The target, a bacterial RelE/ParE family toxin from a type II toxin-antitoxin system, poses a mixed chemical problem. Its site combines acidic side chains, exposed backbone and hydrophobic patches, so an antibody Fv must balance charge, hydrogen bonding and packing. All structures and changes in binding described here are predictions, not measurements.

Target: MSYRAEYTPLFGSNLIRYAGLRGRIFRRVKRVLENPYHNTERLGHEPGQANLRGCRSARIDRNFRLVFVICEECRAVPECEYCFCEGLPDQTVVFLTVGTHERAYALRESEAEYDQ

Starting Fv: VH: EVKLEESGGGLVQPGGSMKLSCVASRFFLELYRMNWVRQSPEKGLEWVAQIRTKSYNYATHYAESVKGRFTISRDDSKSSVYLQMNNLRAEDTGIYYCTGWDFDNWGQGTLVTVSA VL: DIVMTQAAPSVPVTPGESVSISCRSSKSLVRHKGKQSLYWFLQRPGQSPQLLIYRAKFRASGVPDRFSGSGSGTAFTLRISRVEAEDVGVYYCMQKKSLPYTFGAGTKLELK

Co-folded model of the target and the binder:
């Protein structure tokens, strides 16, 4: 029932940056993998900001967010720039980044990369 | 800064065995698939093996030239990846590198020489 | 297996000049949503390969902007403007579209 996880290099770099939060980050990751549709927010594309259509976020606490895609969902969103799910099965989550609210939503495609 | 450090290379006779190790620091190895790549004057750079993460039950993939003779493994608690090489041949001679799935981080390499 | 071909085994260059290095693949490297699974590496003498360009056109972290990648499908180019002495080494292209991942034979950049 639990989703499979993939992680971008940016996510890993941010785990180093936020080492004091590692335990909280992974507890939230586990809950996302149990049901990534529950208590998560669909993101969009605000003018002048990153296009996050097809991505979701989950709160770790008031200030910190996980940003991720669900492979079956992002494949269905043609405009999703972060859908790195080619060759991945359904029920896979790709974690794109983690950070403060402000920093997590400033995601750039060149910083998040997946490969099969 | 991220560091990958290979070790365990040396001189071995044809038909012999050798185990290579790769230790990662400042890098959460458990999140990523990992690769071995080798380099020789005759064949240049050659991908050898890949191991997936726990989410994929540590699935492995091998170049045809090493299939059945080499075994890639990992110990995430030690931040380590291994390459067990059996029934070694002269054509296995080369420098062996450990690298992540994005090929952005490489170790210094360890030399394996297979010679009578 | 996808064969990667770098037709030029070496390219001589004068410091300050610009140079282009070519790579061809036996199959299209285009993946989902138009992304291209082509990567460029520099291996300086006595060193490990260093990633320069990922997905055909994006510079890896810390790579100077005088390095740029272009091309699409089966034909790719690495351009180095204002070549410096530290750029000497062997340049490899690699595909990550499918296993086994495969590398070109390399193009050695040499100072005249």
């Amino acid at each position: 029932m639990s989703y499979r996880a993939e992680y971008t290099p940016l996510f890993g770099s941010n785990l180093i940056r936020y080492a004091g939060l590692r335990g909280r980050i992974f507890r939230r990751v586990k809950r996302v993998l149990e049901n990534p549709y529950h208590n998560t927010e669909r993101l969009g594309h605000e003018p002048g900001q990153a296009n996050l259509r097809g991505c979701r976020s989950a709160r770790i606490d008031r200030n910190f967010r996980l940003v991720f895609v669900i492979c079956e969902e992002c494949r269905a969103v043609p405009e999703c720039e972060y859908c790195f799910c080619e060759g991945l099965p359904d029920q896979t989550v790709v974690f794109l980044t983690v950070g403060t609210h402000e920093r997590a939503y400033a995601l750039r495609e060149s910083e998040a990369e997946y490969d099969q | 800064e991220v560091k990958l450090e290979e070790s365990g290379g040396g001189l071995v006779q044809p038909g012999g065995s050798m185990k290579l190790s790769c230790v990662a620091s400042r890098f959460f190895l458990e999140l990523y698939r990992m690769n071995w790549v080798r380099q020789s004057p005759e064949k240049g750079l050659e991908w050898v093996a890949q191991i997936r993460t726990k989410s994929y039950n540590y699935a492995t993939h091998y170049a045809e030239s090493v299939k059945g003779r080499f075994t890639i493994s990992r110990d995430d608690s030690k931040s380590s990846v291994y390459l067990q090489m059996n029934n070694l041949r002269a054509e296995d001679t080369g420098i062996y590198y450990c690298t992540g799935w994005d090929f952005d981080n490489w170790g210094q390499g360890t030399l394996v020489t297979v010679s009578a | 297996d996808i064969v990667m071909t770098q037709a030029a085994p070496s390219v001589p260059v004068t410091p300050g000049e610009s140079v282009s290095i070519s790579c061809r693949s036996s199959k299209s490297l285009v993946r989902h949503k138009g992304k291209q699974s082509l990567y460029w590496f520099l291996q300086r003498p006595g060193q490990s390969p260093q990633l320069l360009i990922y997905r055909a056109k994006f510079r890896a972290s810390g790579v100077p902007d005088r390095f740029s990648g272009s091309g699409s499908g089966t034909a790719f180019t690495l351009r180095i403007s204002r070549v410096e002495a530290e750029d000497v080494g062997v340049y490899y292209c690699m595909q990550k579209k499918s296993l086994p991942y495969t590398f070109g034979a390399g193009t050695k950049l040499e100072l005249k």

H: and L: mark the antibody's heavy and light chains, and unprefixed residues belong to the target. Numbering is sequential along each chain. Each variant is built on and compared with the reference, the best design so far.

Problem: H:Y56 packs against R4 and hydrogen-bonds to E6, L:R31 forms a salt bridge with E86, and L:H32 touches C83 and E86. What do H:Y56L, L:R31Y and L:H32Y do together?

Solution: The variant is expected to be a weaker binder. It has no reliable pose, so any explanation is tentative, but losing an aromatic ring and a salt bridge together may be costly.

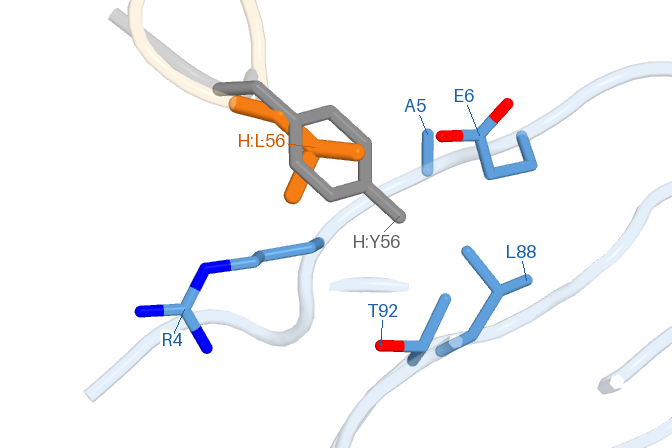
H:Y56L near R4 and E6, with the old side chain gray, the new one orange and target residues blue. Dashes in these pictures mark polar contacts in a single prediction; the text follows the consensus of the predictions, so the two can differ.

Problem: H:Y32 rests on Y7 and T8 and hydrogen-bonds to the backbone of T8 and G12. What follows from H:Y32F plus L:R31E, which reverses the charge facing E86?

Solution: The calculation strongly disfavors the pair, and the pose is uncertain. Phenylalanine lacks tyrosine's hydrogen-bonding hydroxyl, and glutamate could repel E86, but the two effects cannot be separated.

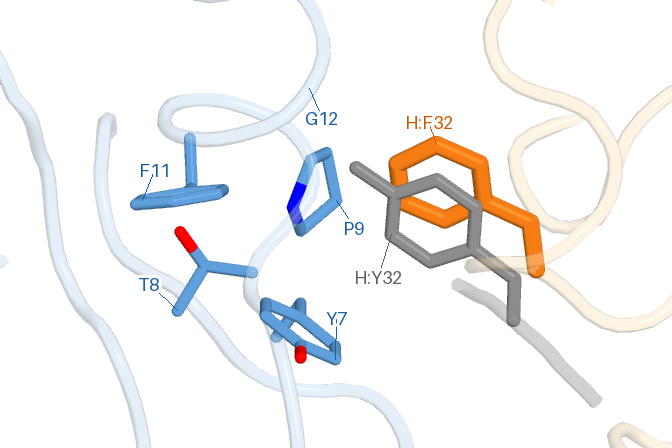
H:Y32F beside Y7, T8 and G12.

Problem: L:R55 forms a salt bridge with E109 and touches E113. What if L:R55T joins H:Y32F and L:R31K, which keeps a positive charge by E86?

Solution: Weaker binding is predicted, again without a dependable pose. Both H:Y32F variants fare poorly, suggesting that the hydroxyl matters, though neither isolates it.

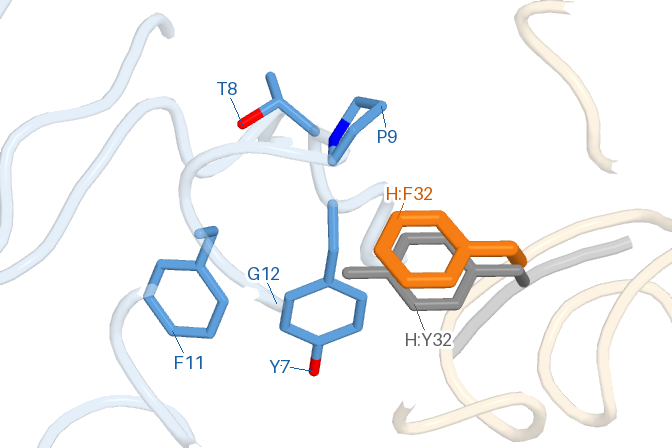
H:Y32F with target residues Y7 through P9, F11 and G12.

Problem: H:F28 lies against L15, I16 and R22, L:F58 touches S110, and L:Y101 hydrogen-bonds to the Q116 backbone. How does replacing these aromatics through H:F28W, L:F58M and L:Y101N turn out?

Solution: This combination is disfavored by the calculation. Tryptophan may crowd the helical surface, or asparagine may fall short of Q116, but no trustworthy pose is available to check.

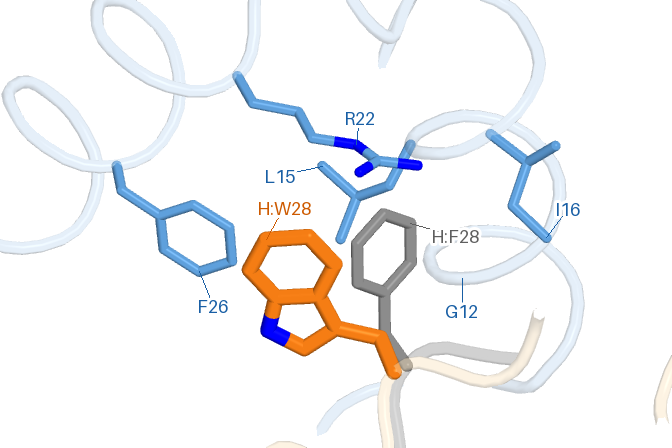
H:F28W next to L15, I16 and R22.

Problem: H:E30 has no lasting target contact, while H:Y56 lies on R4 and offers its hydroxyl to E6. What is the effect of H:E30F with H:Y56F?

Solution: The variant is expected to be a much stronger binder and becomes the reference. H:F30 packs against F26, while H:F56 loses the hydrogen bond but keeps R4 and E6 and reaches P89. Extra nonpolar packing probably explains the gain, though neither mutation can claim it alone. Elsewhere, L:R31 and L:K35 gain hydrogen bonds to the target backbone, and L:Y39 loses its bond to E113.

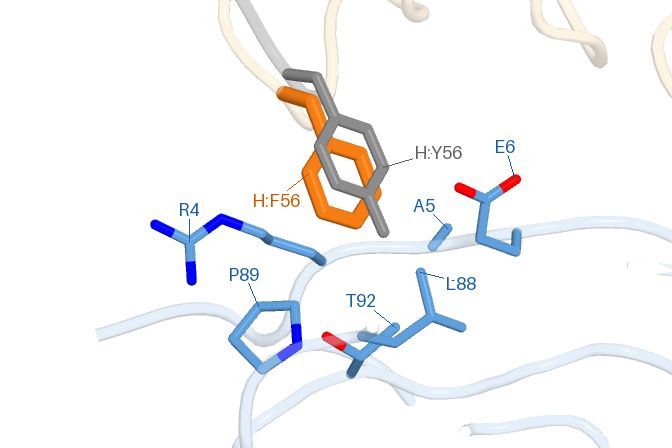
H:Y56F among R4, E6, L88 and P89.

Problem: H:R33 and L:R31 form salt bridges with E6 and E86, and L:K33 hydrogen-bonds to the backbone of C74 and V77. What happens with H:R33H, L:R31Y and L:K33L?

Solution: The calculation disfavors them. H:H33 hydrogen-bonds to E6, but L:Y31 merely packs on E86 and L:L33 on P78. The pose shifts, and H:R52 also loses its salt bridge with E6. New hydrogen bonds from L:S37 and L:Y39 to E86 apparently cannot repay the lost polar contacts.

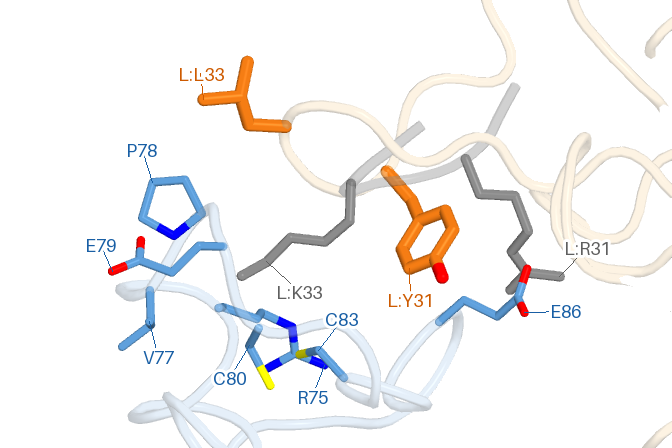
L:K33L and L:R31Y near V77, P78, C83 and E86.

Problem: H:D102 touches P9, H:D104 has no stable contact, and L:R31 still pairs with E86. What comes of H:D102P, H:D104I and L:R31E?

Solution: Stronger binding is expected, and all three enter the reference. H:P102 packs against D115 and Q116, and H:I104 against P9 and Y114. L:E31 still touches E86, without the salt bridge. Replacing two aspartates with nonpolar residues near the target's acidic tail plausibly outweighs that loss, so the charge reversal may simply be tolerated.

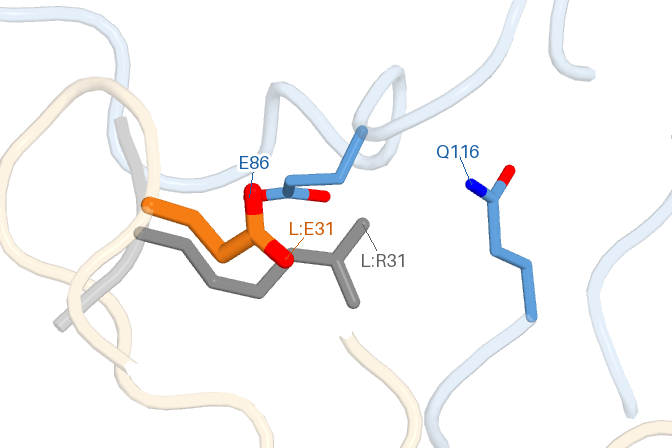
L:R31E beside E86 and Q116.

Problem: H:L31 sits among Y7, F11, L15 and F26, and H:S55 hydrogen-bonds to the A5 backbone. How does enlarging both, with H:L31F and H:S55T, affect the design?

Solution: A much weaker binder is predicted, and its pose is unresolved. Either the ring or threonine's extra methyl could overfill a close fit.

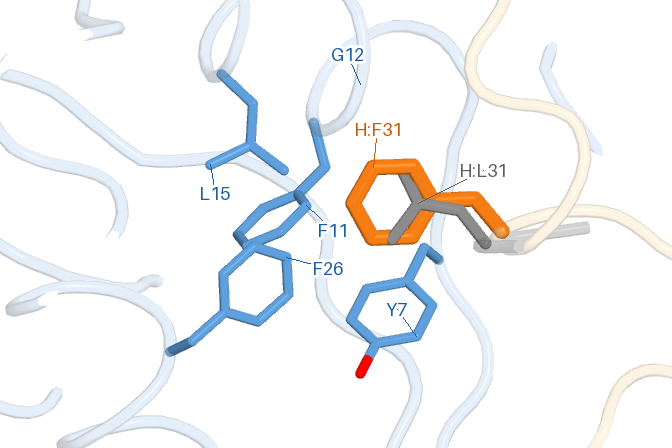
H:L31F facing Y7, F11, L15 and F26.

Problem: H:S55 bonds to the A5 backbone, and H:I104 covers P9 and Y114. What about H:S55N with H:I104R?

Solution: The pair is heavily disfavored by the calculation. H:N55 touches A5 without the hydrogen bond, and H:R104 keeps only P9. Contacts elsewhere are reshuffled, with H:L31 losing F11. Both replacements of H:S55 accompany large setbacks, hinting that serine suits this strand edge, although neither is tested alone.

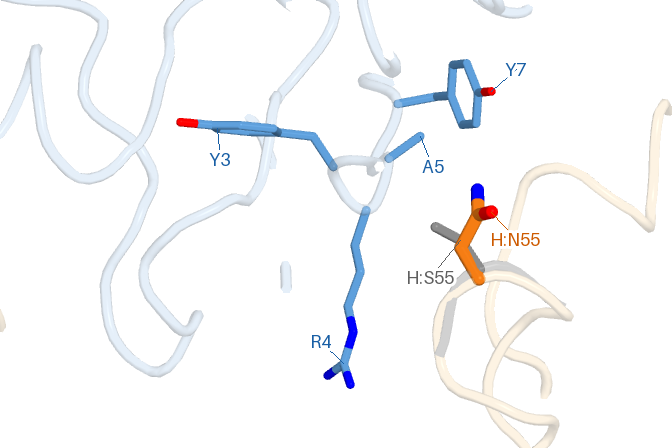
H:S55N alongside R4, A5 and Y7.

Problem: H:F28 contacts L15, I16 and R22, H:K54 has no persistent partner, and L:H32 now hydrogen-bonds to the R75 backbone. Where do H:F28P, H:K54E and L:H32S lead?

Solution: The calculation favors this variant, making it the reference. L:S32 hydrogen-bonds to E86 through both its backbone and its side chain. H:P28 retains only I16, but H:F30 picks up R22, and H:R33 touches Q116. The serine's bonds may help, and proline may stiffen its loop. H:E54 remains out of steady contact, leaving its role unexplained.

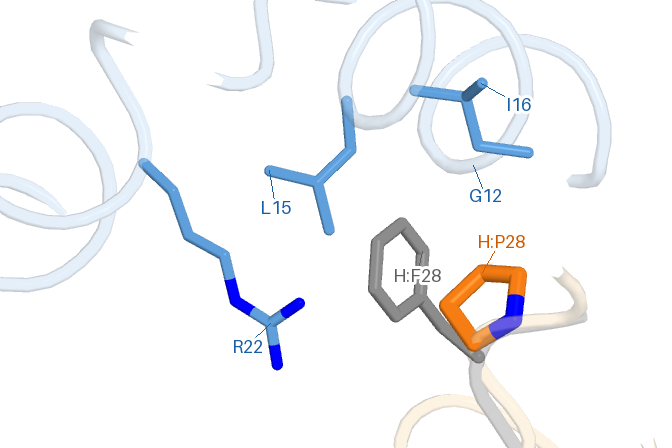
H:F28P near L15, I16 and R22.

Problem: H:F56 spans R4, E6, L88 and P89, while H:P102 meets D115 and Q116. What results from H:F56G and H:P102V?

Solution: The variant is expected to bind far more weakly. H:G56 only grazes R4, and H:V102 trades Q116 for P9. Removing the ring probably does most of the damage, since glycine has no side chain to cover that patch.

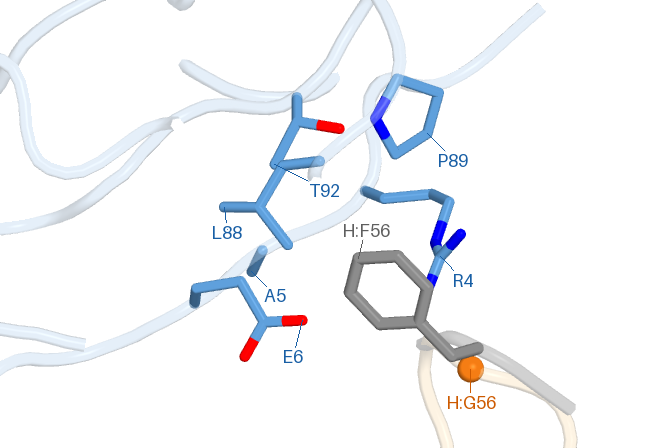
H:F56G with R4, E6, L88 and P89.

Problem: L:E31 lies close to the like-charged E86, and L:S32 hydrogen-bonds to it. How do L:E31G and L:S32A fare together with H:F56L, on the R4 and P89 patch?

Solution: The calculation disfavors the trio by a wide margin. H:L56 contacts only R4, L:G31 scarcely reaches E86, and L:A32 keeps the backbone hydrogen bond but loses the hydroxyl's. Any relief from repulsion seems too small to offset these losses.

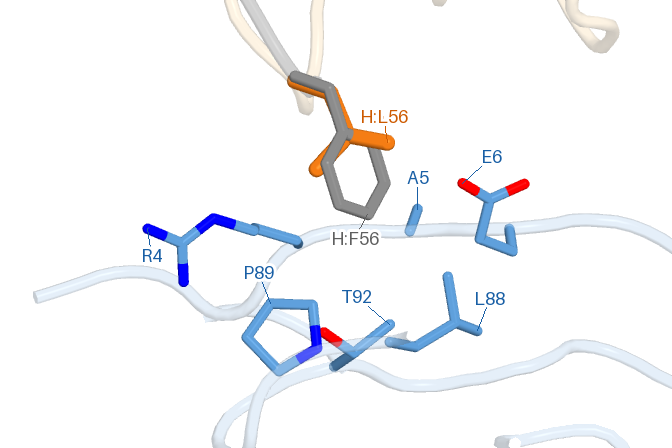
H:F56L with R4, E6, L88 and P89.

Problem: L:R55 now forms its salt bridge with D115. What if L:R55D is paired with H:F56A, where the ring covers R4, E6, L88 and P89?

Solution: Much weaker binding is expected, and no convincing pose emerges. Alanine probably leaves the patch uncovered, while aspartate would put a negative charge opposite D115.

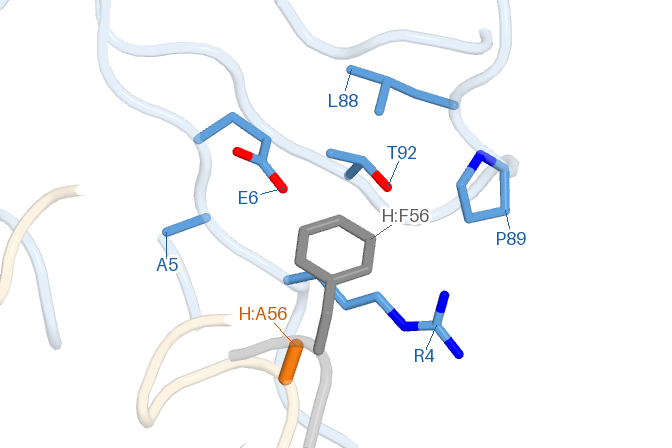
H:F56A with R4, E6, L88 and P89.

Problem: H:R33 pairs with E6 and touches Q116, H:P102 rests on D115 and Q116, and L:A60 has no regular contact. What do H:R33H, H:P102H and L:A60Y bring?

Solution: Predicted binding is essentially unchanged, so the reference stays. H:H102 packs on T8, P9 and Y114 and forms a backbone hydrogen bond with Y114, which L:Y60 also touches. H:H33 hydrogen-bonds to E6, but both its salt bridge and that of H:R52 are gone. Gains and losses appear to cancel.

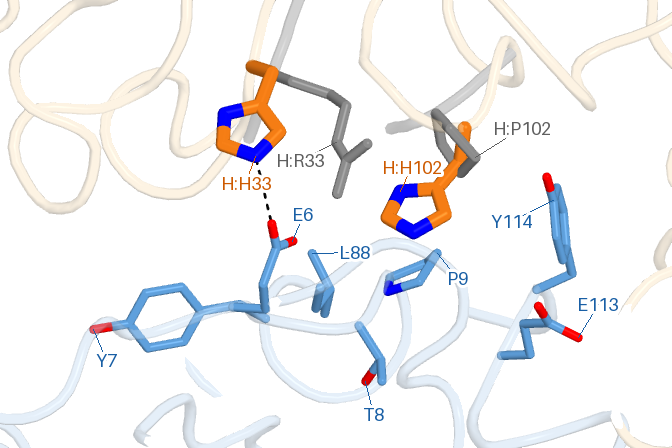
H:P102H and H:R33H near E6, T8, P9 and Y114.

The best design carries H:F28P, H:E30F, H:K54E, H:Y56F, H:D102P, H:D104I, L:R31E and L:H32S. It has a confidently modelled interface and is expected to be a much stronger binder than the start.

Final Fv: VH: EVKLEESGGGLVQPGGSMKLSCVASRFPLFLYRMNWVRQSPEKGLEWVAQIRTESFNYATHYAESVKGRFTISRDDSKSSVYLQMNNLRAEDTGIYYCTGWPFINWGQGTLVTVSA VL: DIVMTQAAPSVPVTPGESVSISCRSSKSLVESKGKQSLYWFLQRPGQSPQLLIYRAKFRASGVPDRFSGSGSGTAFTLRISRVEAEDVGVYYCMQKKSLPYTFGAGTKLELK

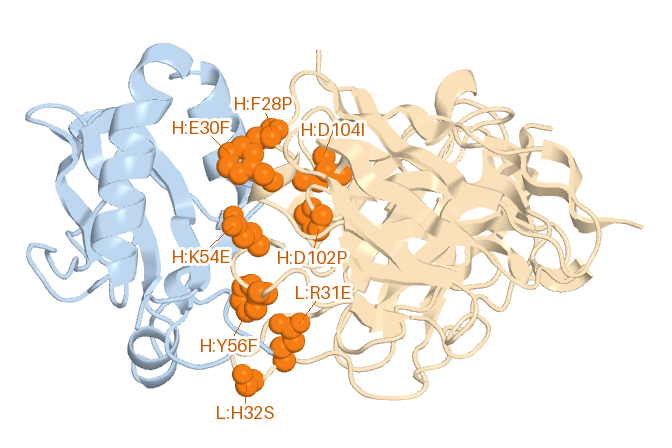
The final complex, with the target pale blue, the binder pale orange and side chains that differ from the start as orange spheres.

The predictions favor nonpolar packing from the heavy chain: an aromatic ring at H:56 over R4, E6, L88 and P89, phenylalanine at H:30 and leucine at H:31 against F26, and uncharged residues at H:102 and H:104 near P9 and the tail. They also favor hydroxyls at H:Y32 and H:S55 for the target backbone, and at L:S32 for E86.

Positive side chains supply the remaining anchors: H:R33 and H:R52 at E6, L:K35 at E109, L:R55 and L:K96 at D115, and L:K33 at the backbone of C74 and V77. The salt bridge to E86 appears dispensable.

The calculations argue against losing the ring at H:56, enlarging H:31 or H:55, removing the H:Y32 hydroxyl, or giving up the positive charge at L:55. Because every variant combines mutations, each of these preferences remains an inference.